Engineer: The target is an NADH:ubiquinone oxidoreductase intermediate-associated protein 30 domain-containing protein.

Target sequence: MQLNPTWEFVSDRVMGGVSEGALSIASHEGQPVARLTGRVSLENNGGFVQMAFDVTPDGSALDASKWAGLEITLRGNGETYDIRLRTAQLTRPWQSFRTQVTATPSWRIARLPFDRFEPHRTTQSFDPAALRRIGVLAIGKVFEADISVAQVGFYR

Starting minibinder: MSFEEKLEEFFKSLPKKYQDYLEDFAEEVRNNNNGYVTSEDIRDLRLMIGDLPGLSDETKFMMFLYVMLLMVNKYGLKIV

Predicted structure:
Amino acid sequence: MQLNPTWEFVSDRVMGGVSEGALSIASHEGQPVARLTGRVSLENNGGFVQMAFDVTPDGSALDASKWAGLEITLRGNGETYDIRLRTAQLTRPWQSFRTQVTATPSWRIARLPFDRFEPHRTTQSFDPAALRRIGVLAIGKVFEADISVAQVGFYR
Amino acid sequence: MSFEEKLEEFFKSLPKKYQDYLEDFAEEVRNNNNGYVTSEDIRDLRLMIGDLPGLSDETKFMMFLYVMLLMVNKYGLKIV
Repeated sequence: MQLNPTWEFVSDRVMGGVSEGALSIASHEGQPVARLTGRVSLENNGGFVQMAFDVTPDGSALDASKWAGLEITLRGNGETYDIRLRTAQLTRPWQSFRTQVTATPSWRIARLPFDRFEPHRTTQSFDPAALRRIGVLAIGKVFEADISVAQVGFYR
Repeated sequence: MSFEEKLEEFFKSLPKKYQDYLEDFAEEVRNNNNGYVTSEDIRDLRLMIGDLPGLSDETKFMMFLYVMLLMVNKYGLKIV
């Protein structure tokens, strides 16, 4: 199953961070490609740029429990990025589930099993029954971000 | 009116849901970090506020400043 992301950009600059970044949408062989670029800076306790989308257009949850995980077609500059998931079961908006992916120079399909996602600021395990939001983050160190995502979906 | 008083007035103007998010975040940090606020805490705060829908950048910045006021000035937590 493939998703139709409406990607949104968030950076630490809104709240006094100094990371620079951009989200651009391009076409490659008739497919939309979202590209997150920038320079992550840890100054002023910053240190992220993000692109993210709600899995449904109205922001409601999707039951993804019949699939084994996420399938993401990606490439980039060889750096490591967080993939973060949020669900409707989470009670606090700072809670998430996360794993990392390396953005290899050539296009590849990354398969990320749901049980690979580790809780962040919660003791709950990830439950795919009410998936709400997927994020791609350049976070936590000083580096140049460059990651492109062509397709996001689920695999069995 | 002092800056702190302006931040308090701003906070009281927020929907109750957002008031709870801000206070609960600060309380979670106070309870779990032995008197410290880490760079990861501040980054997670910015991520959370940044993802809230329908808010202006100015509102998000004031929300961030309010939580920093709570953690550092009212709770006496130290940034590391």

Analyst: All structures and changes in binding here are predictions, not measurements.

Engineer: What does D24E+F61L do to the binder?

Analyst: Predicted binding is essentially unchanged, so the starting design remains the parent sequence. In helix 2, Glu24 keeps the aspartate's salt bridge to target Arg92, while its packing shifts from that arginine to Trp94. In helix 4, Leu61 meets target Met15 as phenylalanine did.

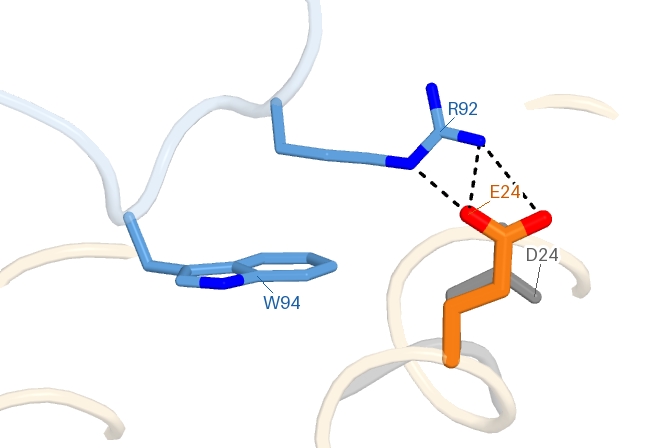
D24E, with the old side chain in gray, the new in orange, and target Arg92 and Trp94 in blue. Each close-up shows one of several predicted models, with close polar atoms joined by dashes; the text counts only contacts that most of the models share.

Engineer: And F25I+I49M?

Analyst: Predicted affinity is far lower. In the parent sequence, Phe25 rests against target Trp94 and Ile49 against target Met15. The mutant cannot be placed reliably, so its contacts offer no explanation.

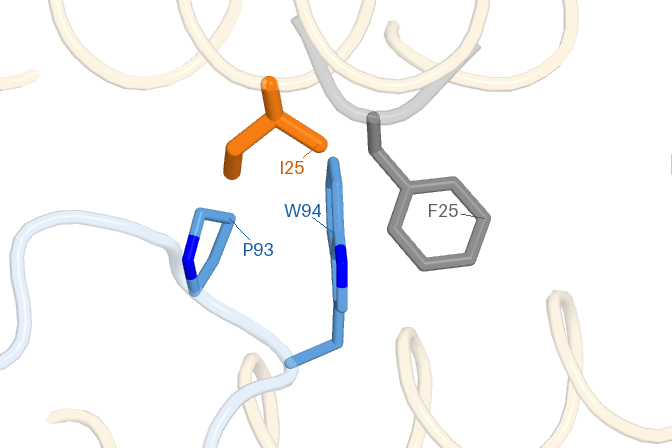
F25I beside target Pro93 and Trp94.

Engineer: What about R46Q+D51E in helix 3?

Analyst: Predicted binding is improved, and this becomes the parent sequence. Gln46 still touches target Met15 and Phe48, but gives up arginine's contact with Asp12 and its hydrogen bonds to the target backbone. Binder Ser39 and Arg43 also lose hydrogen bonds. Glu51 keeps the hydrogen bond to target Gln50 and the salt bridge to Arg133, and adds a bridge to Arg86. Its longer reach may help, though neither mutation is tested alone.

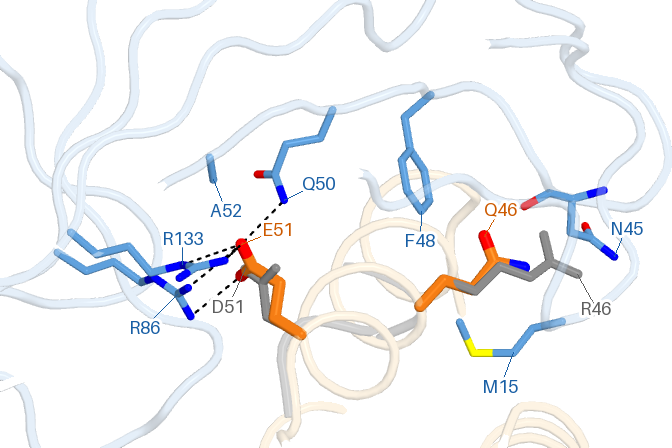
R46Q+D51E with target Met15, Phe48, Gln50, Arg86 and Arg133.

Engineer: How does Q46M compare?

Analyst: The modelled interaction is about as strong, so glutamine stays. Methionine retains the contacts with target Met15 and Phe48 and adds Asp12 and Gly46, without evident benefit.

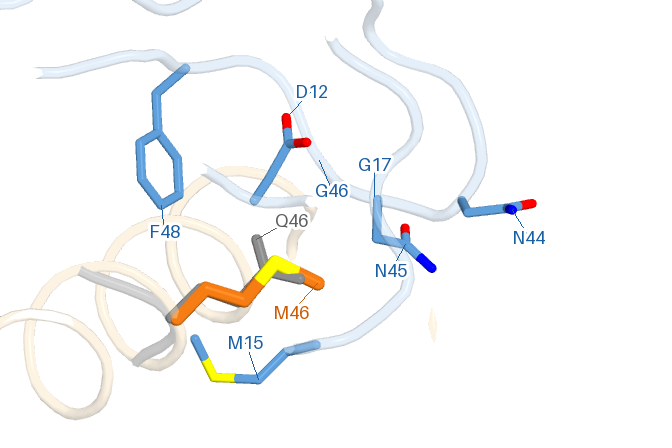
Q46M among target Asp12, Met15, Gly46 and Phe48.

Engineer: And E40W+Q46W?

Analyst: That mutant is far inferior by the score. In helix 3, Glu40 forms a salt bridge with target Arg98 and touches His120, whereas Trp40 lies against Ile139 and Gly140. Trp46 keeps glutamine's partners, and binder Asp44 loses its bridge to target Arg84. Lost charge pairing or added bulk could be responsible.

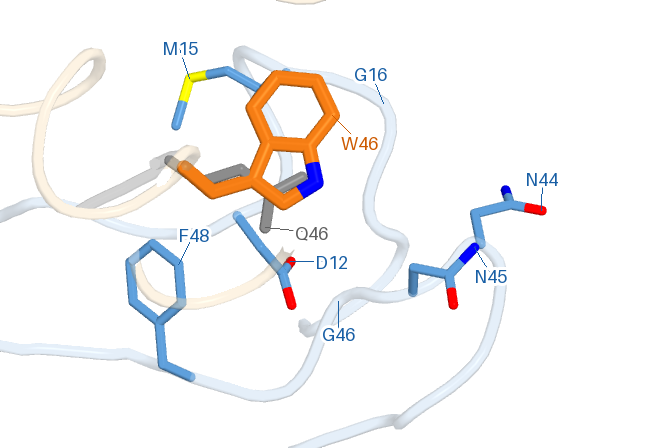
Q46W near target Met15, Asn45 and Phe48.

Engineer: What happens with Y21L+E40Y?

Analyst: Predicted binding is reduced. In helix 2, Leu21 keeps tyrosine's contact with target Pro93 and adds Trp94. Tyr40 only grazes target Arg121 and lacks the bridge to Arg98, a possible cost that cannot be separated from the change at 21.

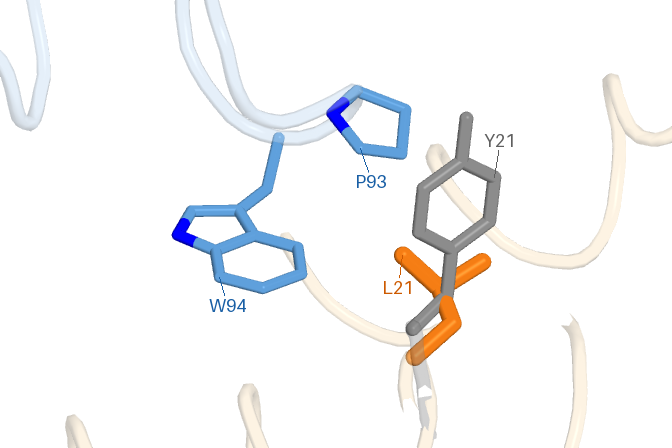
Y21L alongside target Pro93 and Trp94.

Engineer: What about M48F?

Analyst: Predicted affinity is higher, and M48F joins the parent sequence. Like methionine, this helix 3 phenylalanine sits against target Pro93 and Trp94, and binder Tyr21 now reaches Trp94 too. A flat, rigid ring probably fits those target rings better than a flexible chain does.

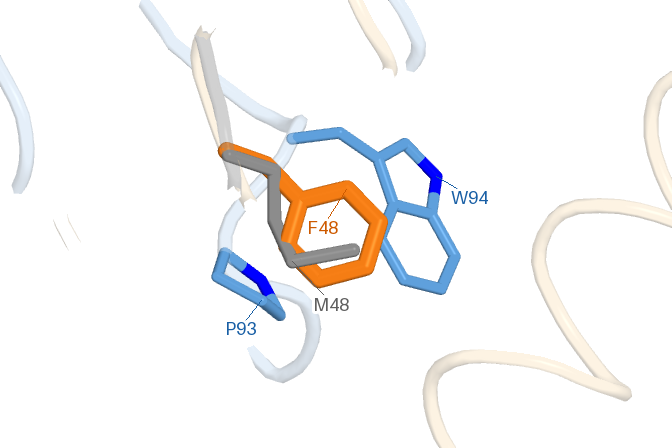
M48F with target Pro93 and Trp94.

Engineer: And S13T in helix 1?

Analyst: Predicted binding holds about level, so serine stays. Neither residue has a lasting contact with the target, although binder Glu40 picks up a contact with target His120.

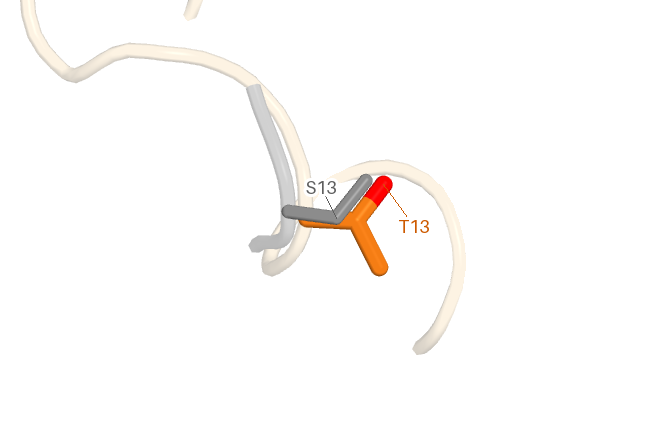
S13T, with no target residue near enough to draw.

Engineer: How does N32E+R43I fare?

Analyst: It roughly ties by the score and is not kept. Position 32 in helix 2 has no steady partner either way. In helix 3, Ile43 retains arginine's packing against target Gly47, Phe48 and Ile139, but not Gly46 or Gly140. Binder Gln46 gains a hydrogen bond to the backbone of target Asn45.

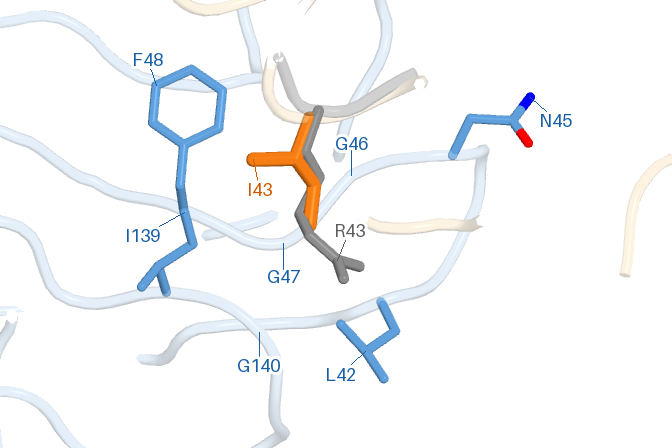
R43I amid target Asn45, Gly47, Phe48 and Ile139.

Engineer: What does F25L+D57P do?

Analyst: The modelled interaction gets much weaker. Phe25 normally meets target Trp94, and Asp57 in helix 4 meets target Val14, but this mutant has no dependable bound structure. Losing the ring or putting proline in a helix might each be costly.

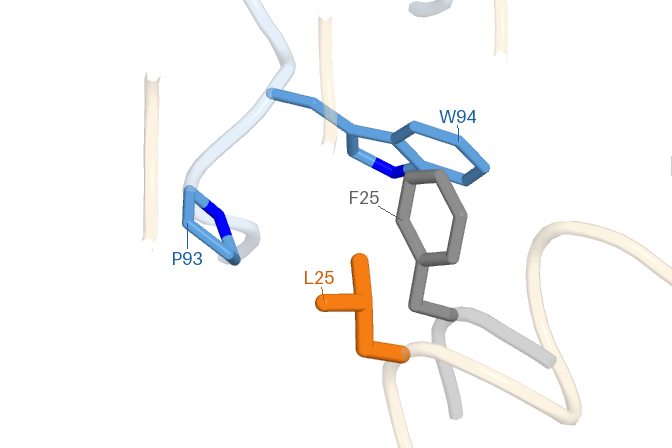
F25L next to target Pro93 and Trp94.

Engineer: And D24E alone?

Analyst: Predicted affinity is about the same, so aspartate stays. Glutamate stops packing against target Arg92, which binder Tyr21 now touches, but preserves the salt bridge and the Trp94 contact. Either acid seems to serve.

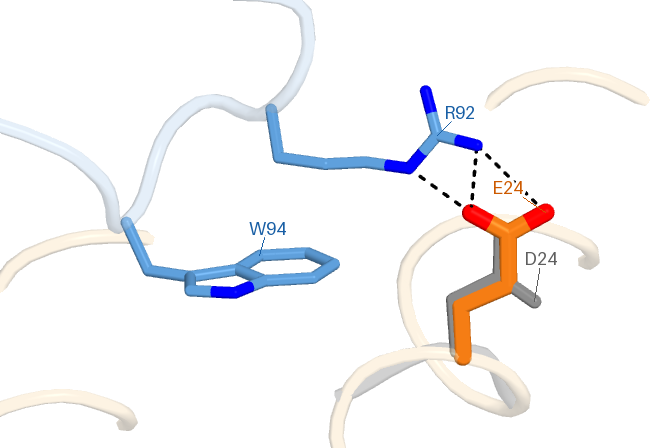
D24E beside target Arg92 and Trp94.

Engineer: What about E40H+D57F?

Analyst: Predicted binding hardly moves, and the parent sequence stands. Phe57 touches target Val14 as aspartate did. His40 loses the bridge to target Arg98 and merely brushes Arg121. However, binder Asp44 switches from target Arg84 to Arg98, and binder Glu51 picks up Arg84, which may compensate.

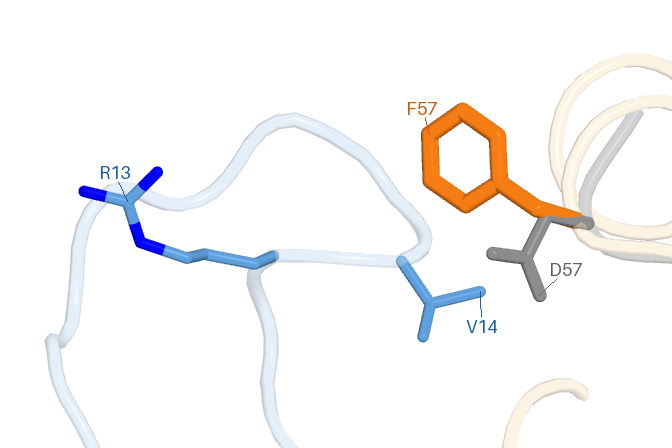
D57F by target Arg13 and Val14.

Engineer: And I79V?

Analyst: It makes no real difference by the score and is set aside. This loop isoleucine only skims target Asn45, and valine has no persistent contact.

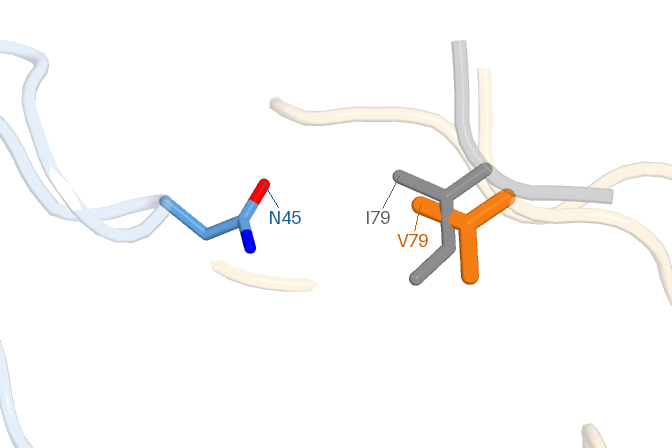
I79V with target Asn45.

Engineer: How does F25I+L47E compare?

Analyst: Predicted binding is sharply reduced. Ile25 still touches target Trp94. In helix 3, Leu47 lies against target Phe48, Gln50 and Leu137; glutamate keeps only Phe48 of these, while forming salt bridges to Arg84, Arg86 and Arg98. Meanwhile, binder Glu40 loses its bridge to Arg98, and binder Asp44 its bridge to Arg84. The new acid may compete with its neighbours and sacrifice hydrophobic packing, but losing Phe25 could also explain the drop.

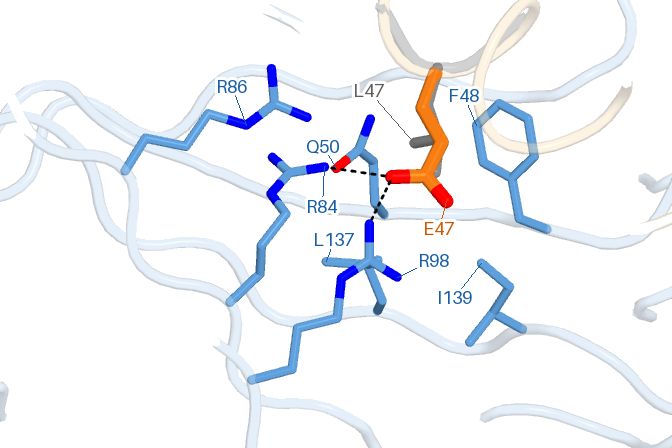
L47E among target Phe48, Arg84, Arg86, Arg98 and Leu137.

Engineer: What happens with E28L+K60I?

Analyst: The modelled interaction stays about even, and neither mutation is kept. In helix 2, Leu28 still lies against target Trp94 without glutamate's hydrogen bond. In helix 4, Ile60 keeps lysine's contact with target Val14 and adds Met15. The lost bond seems dispensable, or is offset.

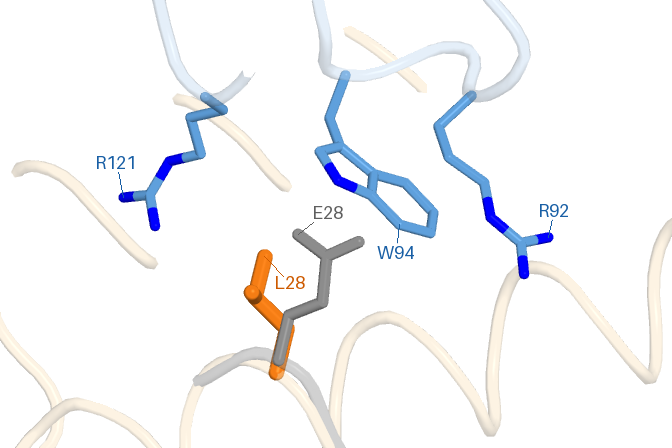
E28L near target Arg92, Trp94 and Arg121.

Engineer: And F25S?

Analyst: Predicted affinity is much lower. Serine still contacts target Trp94, but binder Tyr21 no longer does. This mutation isolates position 25, suggesting that the large ring both covers Trp94 and supports nearby packing. That fits the steep losses in the mutants carrying isoleucine or leucine there.

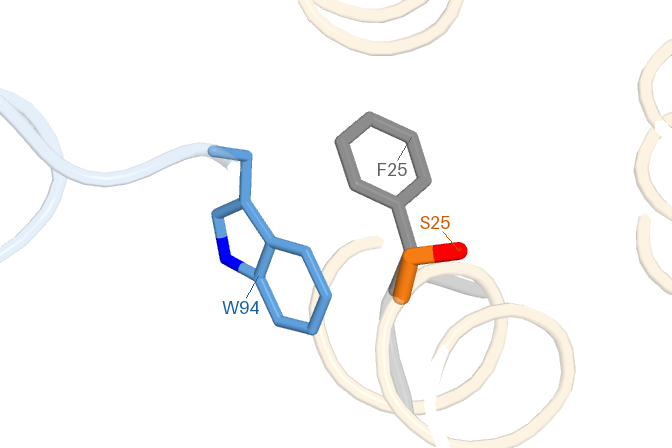
F25S beside target Trp94.

Engineer: What about R43I alone?

Analyst: Predicted binding is effectively unchanged, so arginine stays. Again, isoleucine keeps target Gly47, Phe48 and Ile139 while losing Gly46 and Gly140, and binder Gln46 bonds to the backbone of target Asn45. The positive charge appears unnecessary here.

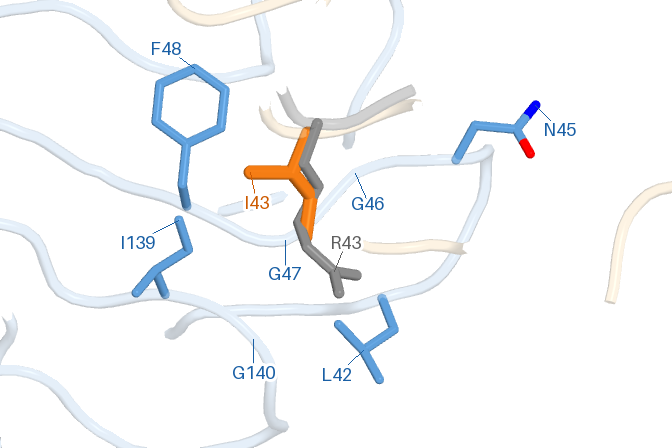
R43I with target Gly46, Gly47, Phe48, Ile139 and Gly140.

Engineer: Which design comes out best overall?

Analyst: R46Q+D51E+M48F, which is far superior to the start by the score and has a confidently predicted interface.

Final sequence: MSFEEKLEEFFKSLPKKYQDYLEDFAEEVRNNNNGYVTSEDIRDLQLFIGELPGLSDETKFMMFLYVMLLMVNKYGLKIV

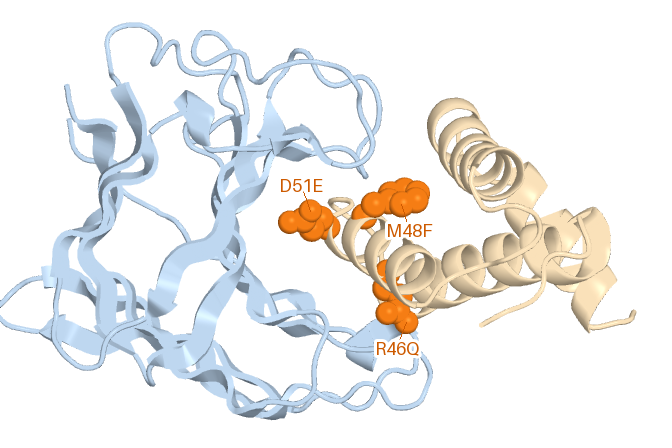
The final complex, with the target pale blue, the binder pale orange and the side chains changed by R46Q+D51E+M48F as orange spheres.

Engineer: What does this target want from a binder?

Analyst: The predictions favor phenylalanine at binder positions 25 and 48, against the target's Pro93 and Trp94 patch, with Tyr21 alongside. They also favor acids facing the target's arginines: position 24 toward Arg92, and 40, 41, 44 and 51 toward Arg98, Arg121, Arg84, Arg86 and Arg133. Glutamate at 51 is favored in combination with glutamine at 46, where methionine does about as well.

The best design also keeps nonpolar Leu47 against target Phe48 and Leu137, and binder Ile49, Phe61 and Phe64 around target Met15. Position 43 packs with either arginine or isoleucine.

Above all, the predictions argue against shrinking Phe25. Tryptophan or tyrosine at 40, tryptophan at 46, glutamate at 47, proline at 57, leucine at 21 and methionine at 49 also warrant caution, though each appears only alongside another mutation.